Substitutions in an antibody Fv against an archaeal AbrB/MazE/SpoVT family protein

The target is an archaeal AbrB/MazE/SpoVT family DNA-binding domain-containing protein, possibly one domain of it: MNQLKRKVYKRGSSYEVTIPKSLLWNLDIEKKYCIVFKREKNKWKFKFELLKNKKEKIGELWRRVYKRGSSYETTLPLPILFNLDLKKKYFAVFDSDLSIELERGDDK

The starting Fv, numbered sequentially along each chain, is: VH: EVQLQQSGAELVRAGSSVKMSCKASGYTFTYKTMNWVKQRPGQGLEWIGYIFPDSGSTKYNEKFKGKTTLTVDKSSSTAYMQLRSLTSEDSAVYFCARSRIHGWSYIIDYWGQGTTLTVSS VL: DIQMTQTTSSLSASLGDRVTISCRASQDIDNYLNWYQQKPDGTVSLLIYYADELQSGVPSRFSGSGSGTDYSLTISNLEQEDIATYFCQQSKDTPYTFGGGTKLEIK

Predicted complex (target, then binder):
Amino acid sequence: MNQLKRKVYKRGSSYEVTIPKSLLWNLDIEKKYCIVFKREKNKWKFKFELLKNKKEKIGELWRRVYKRGSSYETTLPLPILFNLDLKKKYFAVFDSDLSIELERGDDK
Amino acid sequence: EVQLQQSGAELVRAGSSVKMSCKASGYTFTYKTMNWVKQRPGQGLEWIGYIFPDSGSTKYNEKFKGKTTLTVDKSSSTAYMQLRSLTSEDSAVYFCARSRIHGWSYIIDYWGQGTTLTVSS
Amino acid sequence: DIQMTQTTSSLSASLGDRVTISCRASQDIDNYLNWYQQKPDGTVSLLIYYADELQSGVPSRFSGSGSGTDYSLTISNLEQEDIATYFCQQSKDTPYTFGGGTKLEIK
């Protein structure tokens, strides 16, 4: 099985990741979006919503999607990051079932 | 114009394997998930599984997990389904069907014409 | 697995009629309910997604409604080309599941 992996990189106290383009190309690239995370059955799930529709809902974590050239990026919410070893490298693993998890790289 | 062109009808013997194809056009193949659906007369429609062409990631209906293998060839924009250890229960029309993301899930939005499989004993 | 039930397996109506096809889920599917039309030649197409959203290119005489476990497809001003079998399908959880279908015939 192949997974959509992206490096997680740290910027100050935030952790950021590029969103795989194949997930984004369902979207209207002229509009601004959020990625929405929720915890469900021991998995983190995600969806995309228009930024103009942003509203906080119990159990949902909204993060803006930032366009950067031809790439799109977001920050990962703290609940996904809980208990990370800050000295290790991580990958965000996006799956076609619209789930995300962090995988430790274990490379030096 | 989105089109899903499936391979022709198959007549095969029980116990053998078959591999059918679904060639996509009119969209970027790697951007959409490809589903497969079985239709037997009187049995309605059964979802077999999907494959995400960009990563090769698959999800199977547990009922079909030992029976089927889903693959893609990105260079030809073609999805494949292999069925093995064929029995008369596998005689059906098989559809490929594209899906797009909507909310927390997928919506199947375009279907191929179907491939008829007949398994002879 | 989520079971989808269409209790009416076949239905006859006249041209110009308004018909309603019902679909019930075995649990709340949060409007992740889609409707498909299968023509007599076997071709399948999406009509309605997310309970009540009309797919692009589908005539406005088709509409969807419902929530929770109970959903309906309505065809107003029935036309000859609407002879088909109609399936509901839930996309809330895998495995995705279909109703048994409702065959529509015109008198």
């Amino acid at each position: 099985m192949n997974q959509l992996k992206r490096k997680v990189y740290k910027r100050g106290s935030s952790y950021e990741v590029t969103i795989p383009k194949s997930l984004l190309w369902n979207l209207d690239i002229e509009k601004k979006y959020c990625i929405v995370f929720k915890r469900e059955k021991n998995k983190w799930k995600f969806k995309f919503e228009l930024l103009k529709n942003k509203k906080e809902k119990i159990g949902e974590l909204w993060r803006r999607v930032y366009k950067r050239g031809s790439s799109y990026e977001t920050t990962l919410p703290l609940p996904i990051l809980f208990n990370l070893d800050l000295k290790k490298k991580y990958f965000a693993v996006f799956d076609s079932d619209l789930s995300i998890e962090l995988e430790r790289g274990d490379d030096k | 114009e989105v089109q899903l062109q499936q391979s022709g009808a198959e007549l095969v013997r029980a116990g053998s394997s078959v591999k059918m194809s679904c060639k996509a056009s009119g969209y970027t193949f790697t951007y959409k998930t490809m589903n497969w659906v079985k239709q037997r007369p009187g049995q309605g429609l059964e979802w077999i599984g999907y494959i995400f062409p960009d990563s090769g990631s698959t999800k199977y209906n547990e009922k079909f997990k030992g029976k089927t293998t889903l693959t893609v060839d990105k260079s030809s924009s073609t999805a494949y389904m292999q069925l093995r250890s064929l029995t008369s229960e596998d005689s059906a029309v098989y559809f490929c069907a594209r899906s797009r993301i909507h909310g927390w899930s997928y919506i199947i939005d375009y279907w191929g014409q179907g491939t008829t499989l007949t398994v002879s004993s | 697995d989520i079971q989808m039930t269409q209790t009416t397996s076949s239905l006859s109506a006249s041209l110009g009629d308004r018909v309603t096809i019902s679909c019930r889920a075995s649990q709340d599917i949060d409007n992740y309910l889609n409707w498909y039309q299968q023509k007599p030649d076997g071709t399948v197409s999406l009509l309605i997604y997310y309970a009540d959203e009309l797919q692009s290119g589908v005539p406005s005489r088709f509409s969807g409604s419902g929530s929770g476990t109970d959903y309906s497809l309505t065809i107003s001003n029935l036309e000859q080309e609407d002879i088909a079998t109609y399936f509901c399908q839930q996309s809330k959880d895998t495995p995705y599941t279909f109703g048994g279908g409702t065959k529509l015939e015109i008198k």

All structures here are modelled, and every effect on binding is predicted from them rather than measured.

The first trial combines heavy S55D, G103T and S105D, and is predicted to be severely damaging. In the starting design, our initial reference, S55 in CDR-H2 lies against target L4 and shares a backbone hydrogen bond with target N2. G103 and S105 in CDR-H3 only graze target L98. The variant has no reliable pose, and no single substitution can be blamed.

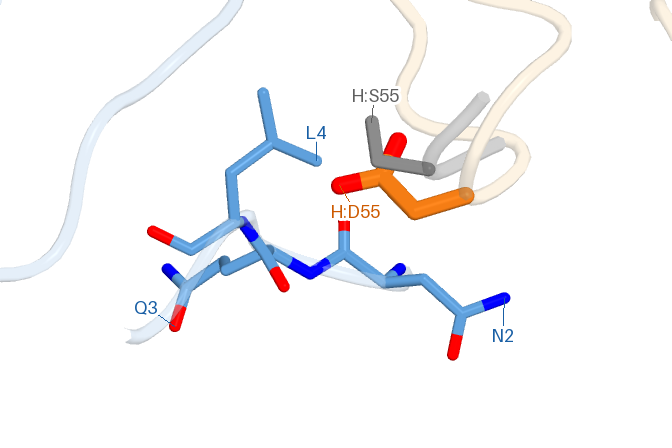
Heavy S55D, overlaid on the earlier pose near target N2, Q3 and L4, with the old side chain gray, the new one orange and the target blue. In every panel, a dashed line is a polar contact in that particular model; a bond that most other predictions lack is treated as absent in the text.

With heavy K32Y, computed binding goes up. This CDR-H1 lysine only brushes target W25 and N26, whereas tyrosine packs against W25. A flat aromatic ring probably suits the tryptophan better than a flexible, charged chain. The variant becomes the reference.

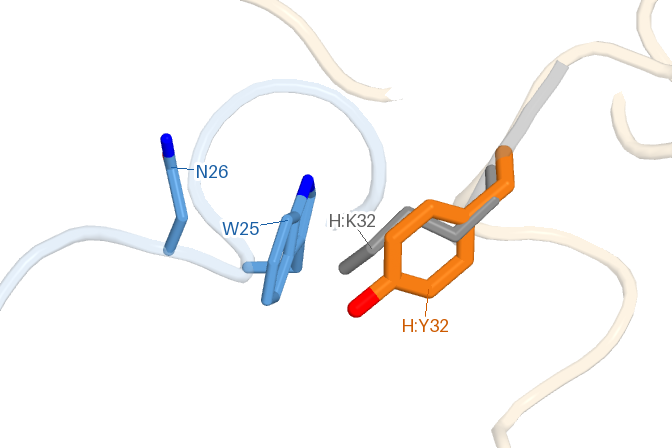
Heavy K32Y beside target W25 and N26.

Heavy S105A is predicted to be strongly deleterious, and the model can no longer place the antibody with confidence. Serine's slight contact with target L98 does not explain this. Its hydroxyl may help hold CDR-H3 in shape.

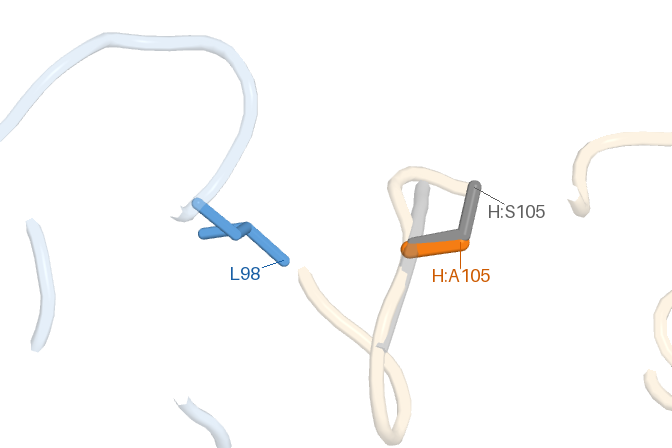
Heavy S105A near target L98.

Heavy Y50W is predicted to be neutral. The CDR-H2 tyrosine rests on target S96, while tryptophan also hydrogen bonds to it and reaches target D97. The added contacts bring no clear gain, so the reference keeps tyrosine.

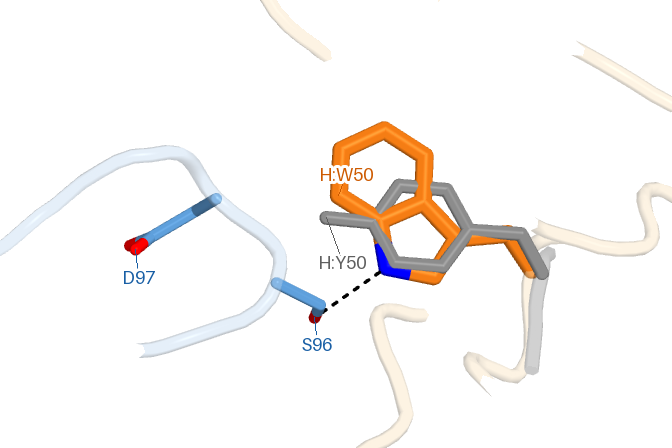
Heavy Y50W beside target S96 and D97.

Heavy D54S gives a poorer predicted binder. Aspartate, in CDR-H2, both hydrogen bonds to and packs against S22 in a target helix. Serine keeps only the bond, suggesting that the fit or charge of the carboxylate also matters.

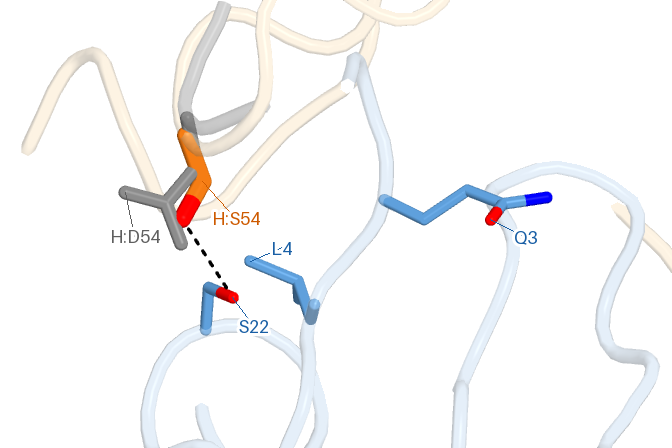
Heavy D54S with target Q3, L4 and S22.

Together, heavy T30I, Y31R and Y32W make the Fv far less likely to bind, by the model. In the reference, T30 skims target S22, Y31 covers target S22 and W25, and Y32 also leans on W25. Rewriting this stretch of CDR-H1 leaves no trustworthy pose, perhaps because it disturbs the aromatic cluster.

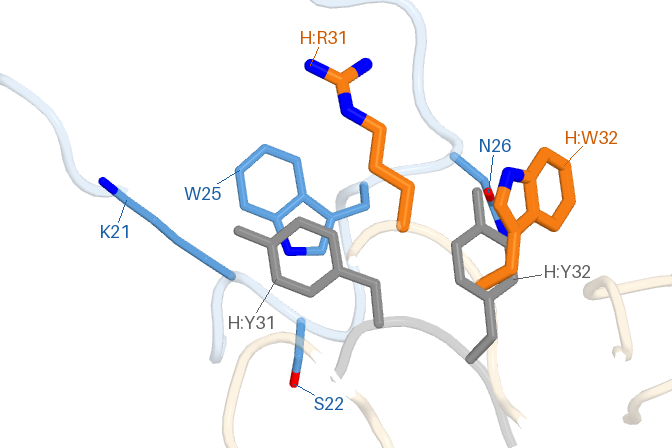
Heavy Y31R and Y32W near target K21, S22, W25 and N26.

Computed binding drops sharply with heavy F52V, S55T and Y106F. F52 in CDR-H2 spans target L4, S22, L23 and S96, with S55 also on L4. Y106 in CDR-H3 hydrogen bonds to the target S96 backbone. Valine has less reach and phenylalanine lacks the hydroxyl, but with no dependable pose these remain only possible causes.

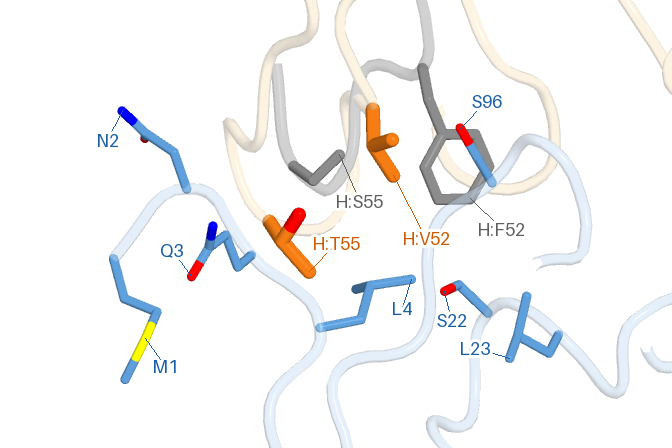
Heavy S55T and F52V near target L4, S22, L23 and S96.

Heavy Y50L is predicted to be highly damaging. Tyrosine packs against target S96, while the leucine variant finds no convincing placement. Since tryptophan is tolerated here, the position seems to need a broad ring or a polar group, and leucine offers neither.

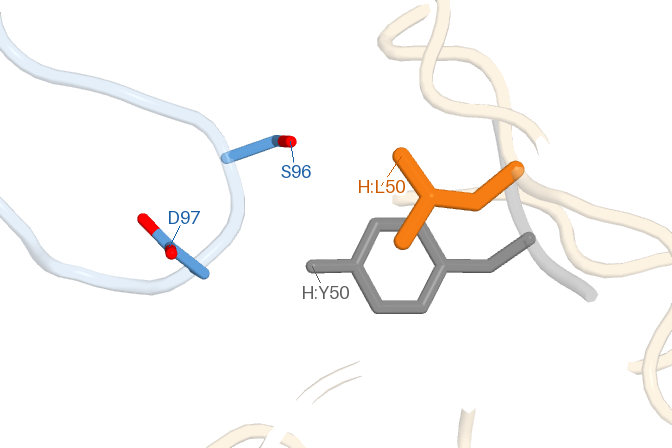
Heavy Y50L near target S96 and D97.

Heavy Y31M, W104M and Y106F yield a much poorer predicted binder, with an uncertain pose. W104 in CDR-H3 normally lies across the target strands at V36, K38, K45, F46 and K47, where methionine would be a narrow replacement. The Y31 ring on target W25 and the Y106 hydroxyl go too, so the effects cannot be separated.

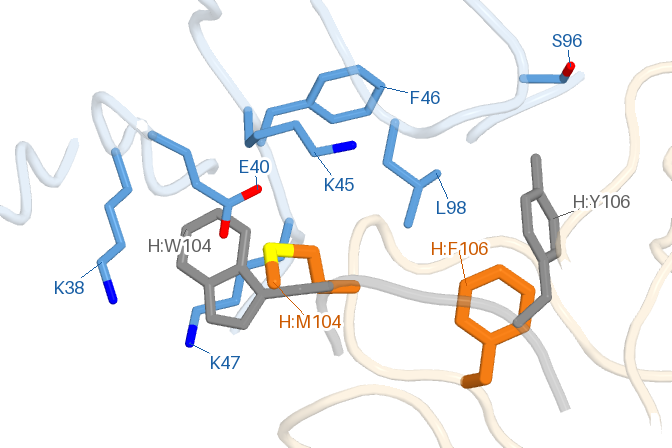
Heavy W104M and Y106F near target K38, K45, F46, K47, S96 and L98.

Heavy D54M lowers computed binding. Methionine still packs against target S22 but loses the hydrogen bond, and neighbouring heavy S55 slips off target L4. Taken with D54S, this suggests that neither packing nor bonding alone replaces aspartate.

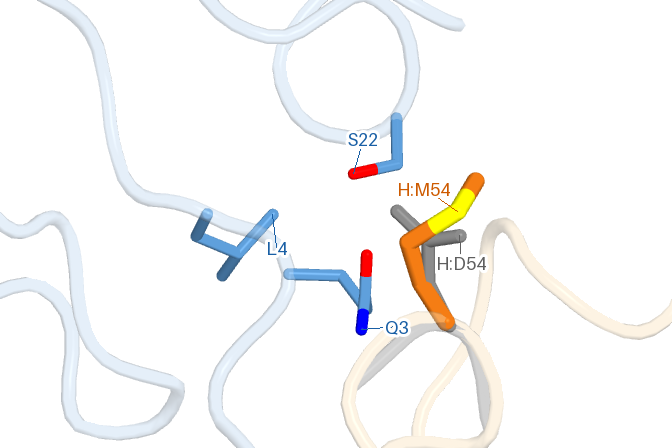
Heavy D54M with target Q3, L4 and S22.

Heavy S55W is predicted to be deleterious. Tryptophan extends serine's contact with target L4 to Q3 and S96, but heavy F52 loses target L4 and heavy S57 loses its hydrogen bond to target D95. The large ring appears to gain its contacts by displacing its neighbours.

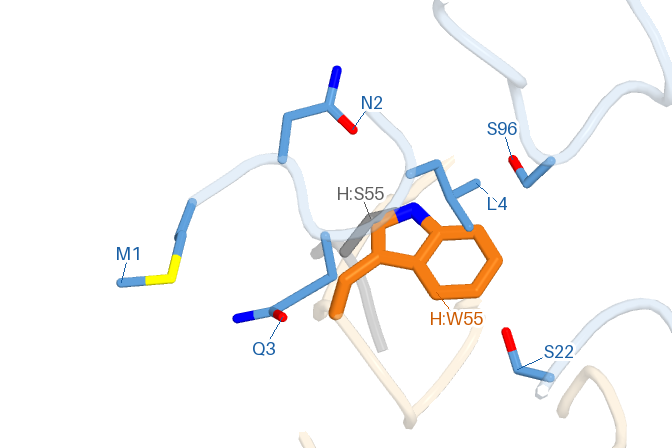
Heavy S55W among target Q3, L4, S22 and S96.

Heavy Y106R is predicted to be advantageous. Arginine keeps the hydrogen bond to the target S96 backbone but gives up tyrosine's packing on target S96 and L98. Elsewhere, heavy K59 forms a salt bridge with target D97, light D93 forms one with target K41, and heavy W104 gains a backbone hydrogen bond to target K45. Positive charge may suit this acidic target loop and let the Fv settle differently. This is the new reference.

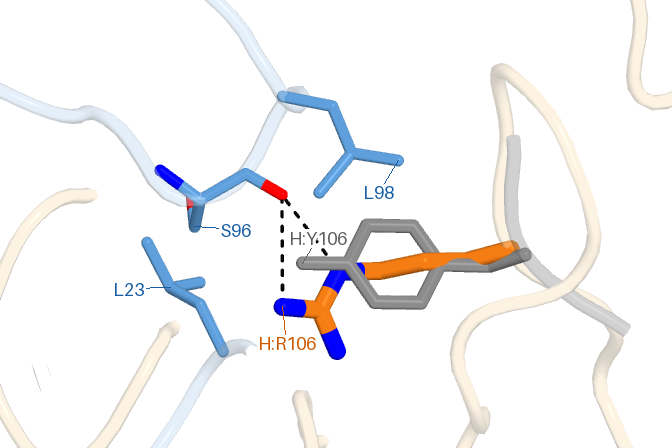
Heavy Y106R with target L23, S96 and L98.

Heavy S57G is predicted to be tolerated, with no gain, and is not kept. In this reference the CDR-H2 serine only grazes target D95 and S96, so it probably has little to lose. Glycine makes no lasting contact, and the salt bridge from light D93 to target K41 disappears without evident cost.

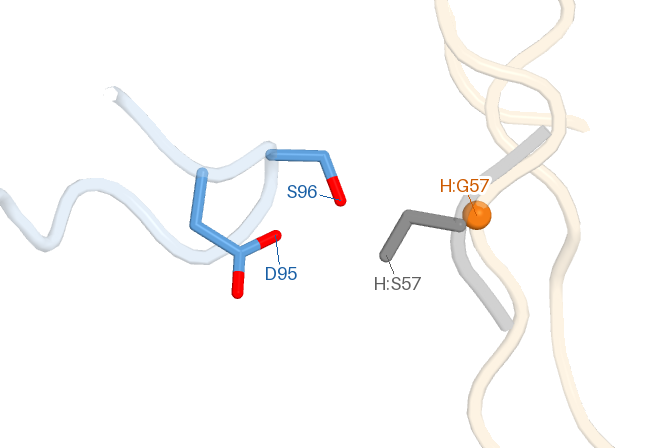
Heavy S57G near target D95 and S96.

Heavy Y50W and S55G with light K92R give a better predicted binder. Tryptophan turns a glancing contact into packing on target S96 and D97, with a hydrogen bond to S96. Glycine gives up target L4 and just brushes Q3. In CDR-L3, arginine keeps lysine's salt bridge to target E40, still close to the like charge of target K38. Heavy K59 gains a salt bridge to target D95 and packs on D97. Y50W alone was neutral on an earlier reference, so the credit belongs to the set, which becomes the reference.

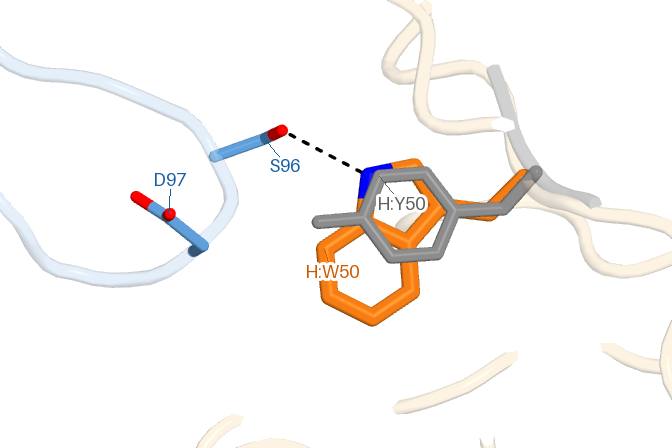
Heavy Y50W against target S96 and D97.

Heavy W50H and D54N with light R92L send computed binding far down. Histidine holds target S96 but no longer covers D97, asparagine loses the hydrogen bond to target S22, and leucine cannot form the salt bridge to target E40. Heavy W104 newly touches target E60, which apparently does not compensate.

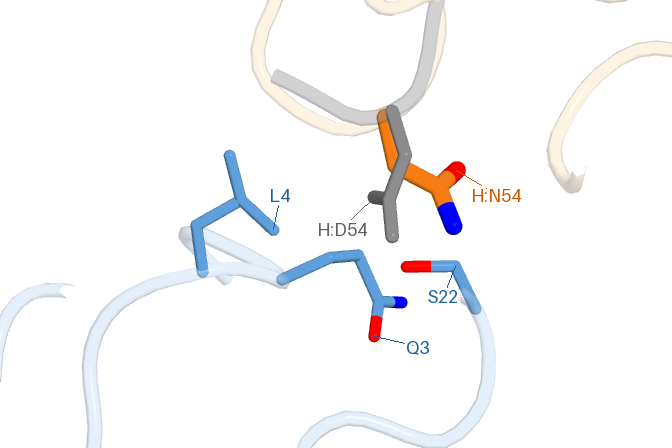
Heavy D54N with target Q3, L4 and S22.

The combination of heavy Y31N, D54E and G55L is predicted to be very damaging. Asparagine stays on target W25 and adds a backbone hydrogen bond, but leaves target S22. Glutamate, despite keeping the charge, hardly meets S22. Leucine packs on target Q3 and L4, while heavy W50, F52 and S57 lose their packing or bonding to target S96, L23 and D95, respectively. Crowding in CDR-H2 may contribute.

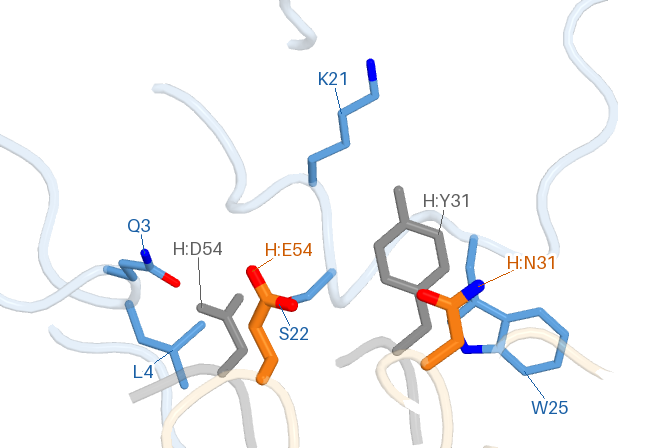
Heavy Y31N and D54E near target Q3, L4, K21, S22 and W25.

With heavy G55I, S57W and I101T, the Fv is much less likely to bind, by the model. I55 reaches target L4, and W57 trades serine's hydrogen bond to target D95 for one to the N2 backbone, spreading over target N2, L4, L23, D95 and S96. In CDR-H3, however, threonine gives up isoleucine's packing on target L23 and L98, and heavy F52 also loses L23. Breaking up this hydrophobic patch may outweigh the new contacts.

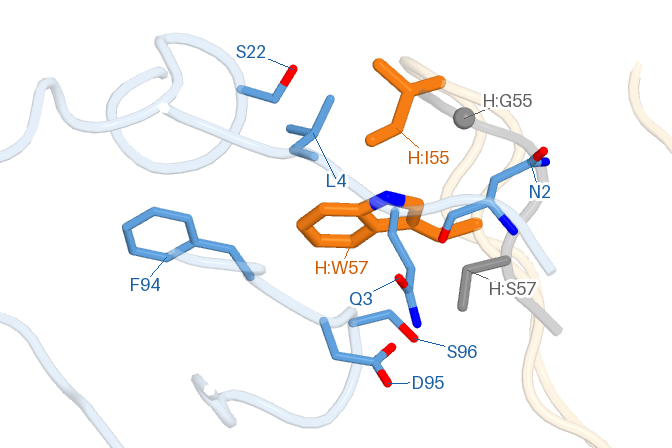
Heavy S57W and G55I near target N2, L4, D95 and S96.

The best design carries heavy K32Y, Y50W, S55G and Y106R with light K92R. It has a confidently modelled interface and is a far better predicted binder than the start: VH: EVQLQQSGAELVRAGSSVKMSCKASGYTFTYYTMNWVKQRPGQGLEWIGWIFPDGGSTKYNEKFKGKTTLTVDKSSSTAYMQLRSLTSEDSAVYFCARSRIHGWSRIIDYWGQGTTLTVSS VL: DIQMTQTTSSLSASLGDRVTISCRASQDIDNYLNWYQQKPDGTVSLLIYYADELQSGVPSRFSGSGSGTDYSLTISNLEQEDIATYFCQQSRDTPYTFGGGTKLEIK

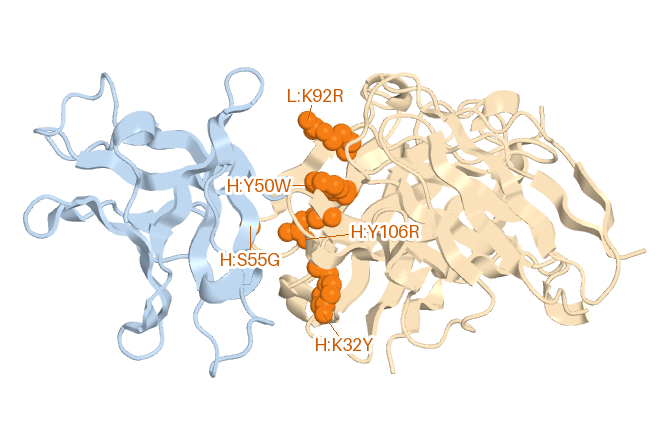
The final complex, with the target pale blue, the binder pale orange and the substituted side chains as orange spheres.

Against this target, the predictions favor aromatic rings at heavy 31 and 32 on target W25, and a large aromatic at heavy 50 on target S96. They favor aspartate at heavy 54 to both bond and pack with target S22. Around target D95 to D97 they favor the positive side chains of heavy K59 and R106, with another at light 92 facing target E40. Heavy F52 and I101 cover the target's leucines and heavy W104 covers its strands. These seem worth keeping, although each is changed only alongside other substitutions.

The predictions argue against bulk at heavy 55, leucine at heavy 50 and alanine at heavy 105, and favor keeping heavy 57 small. A side chain that touches more of the target can still lower computed binding, so each substitution is best judged by what its neighbours gain or lose as well.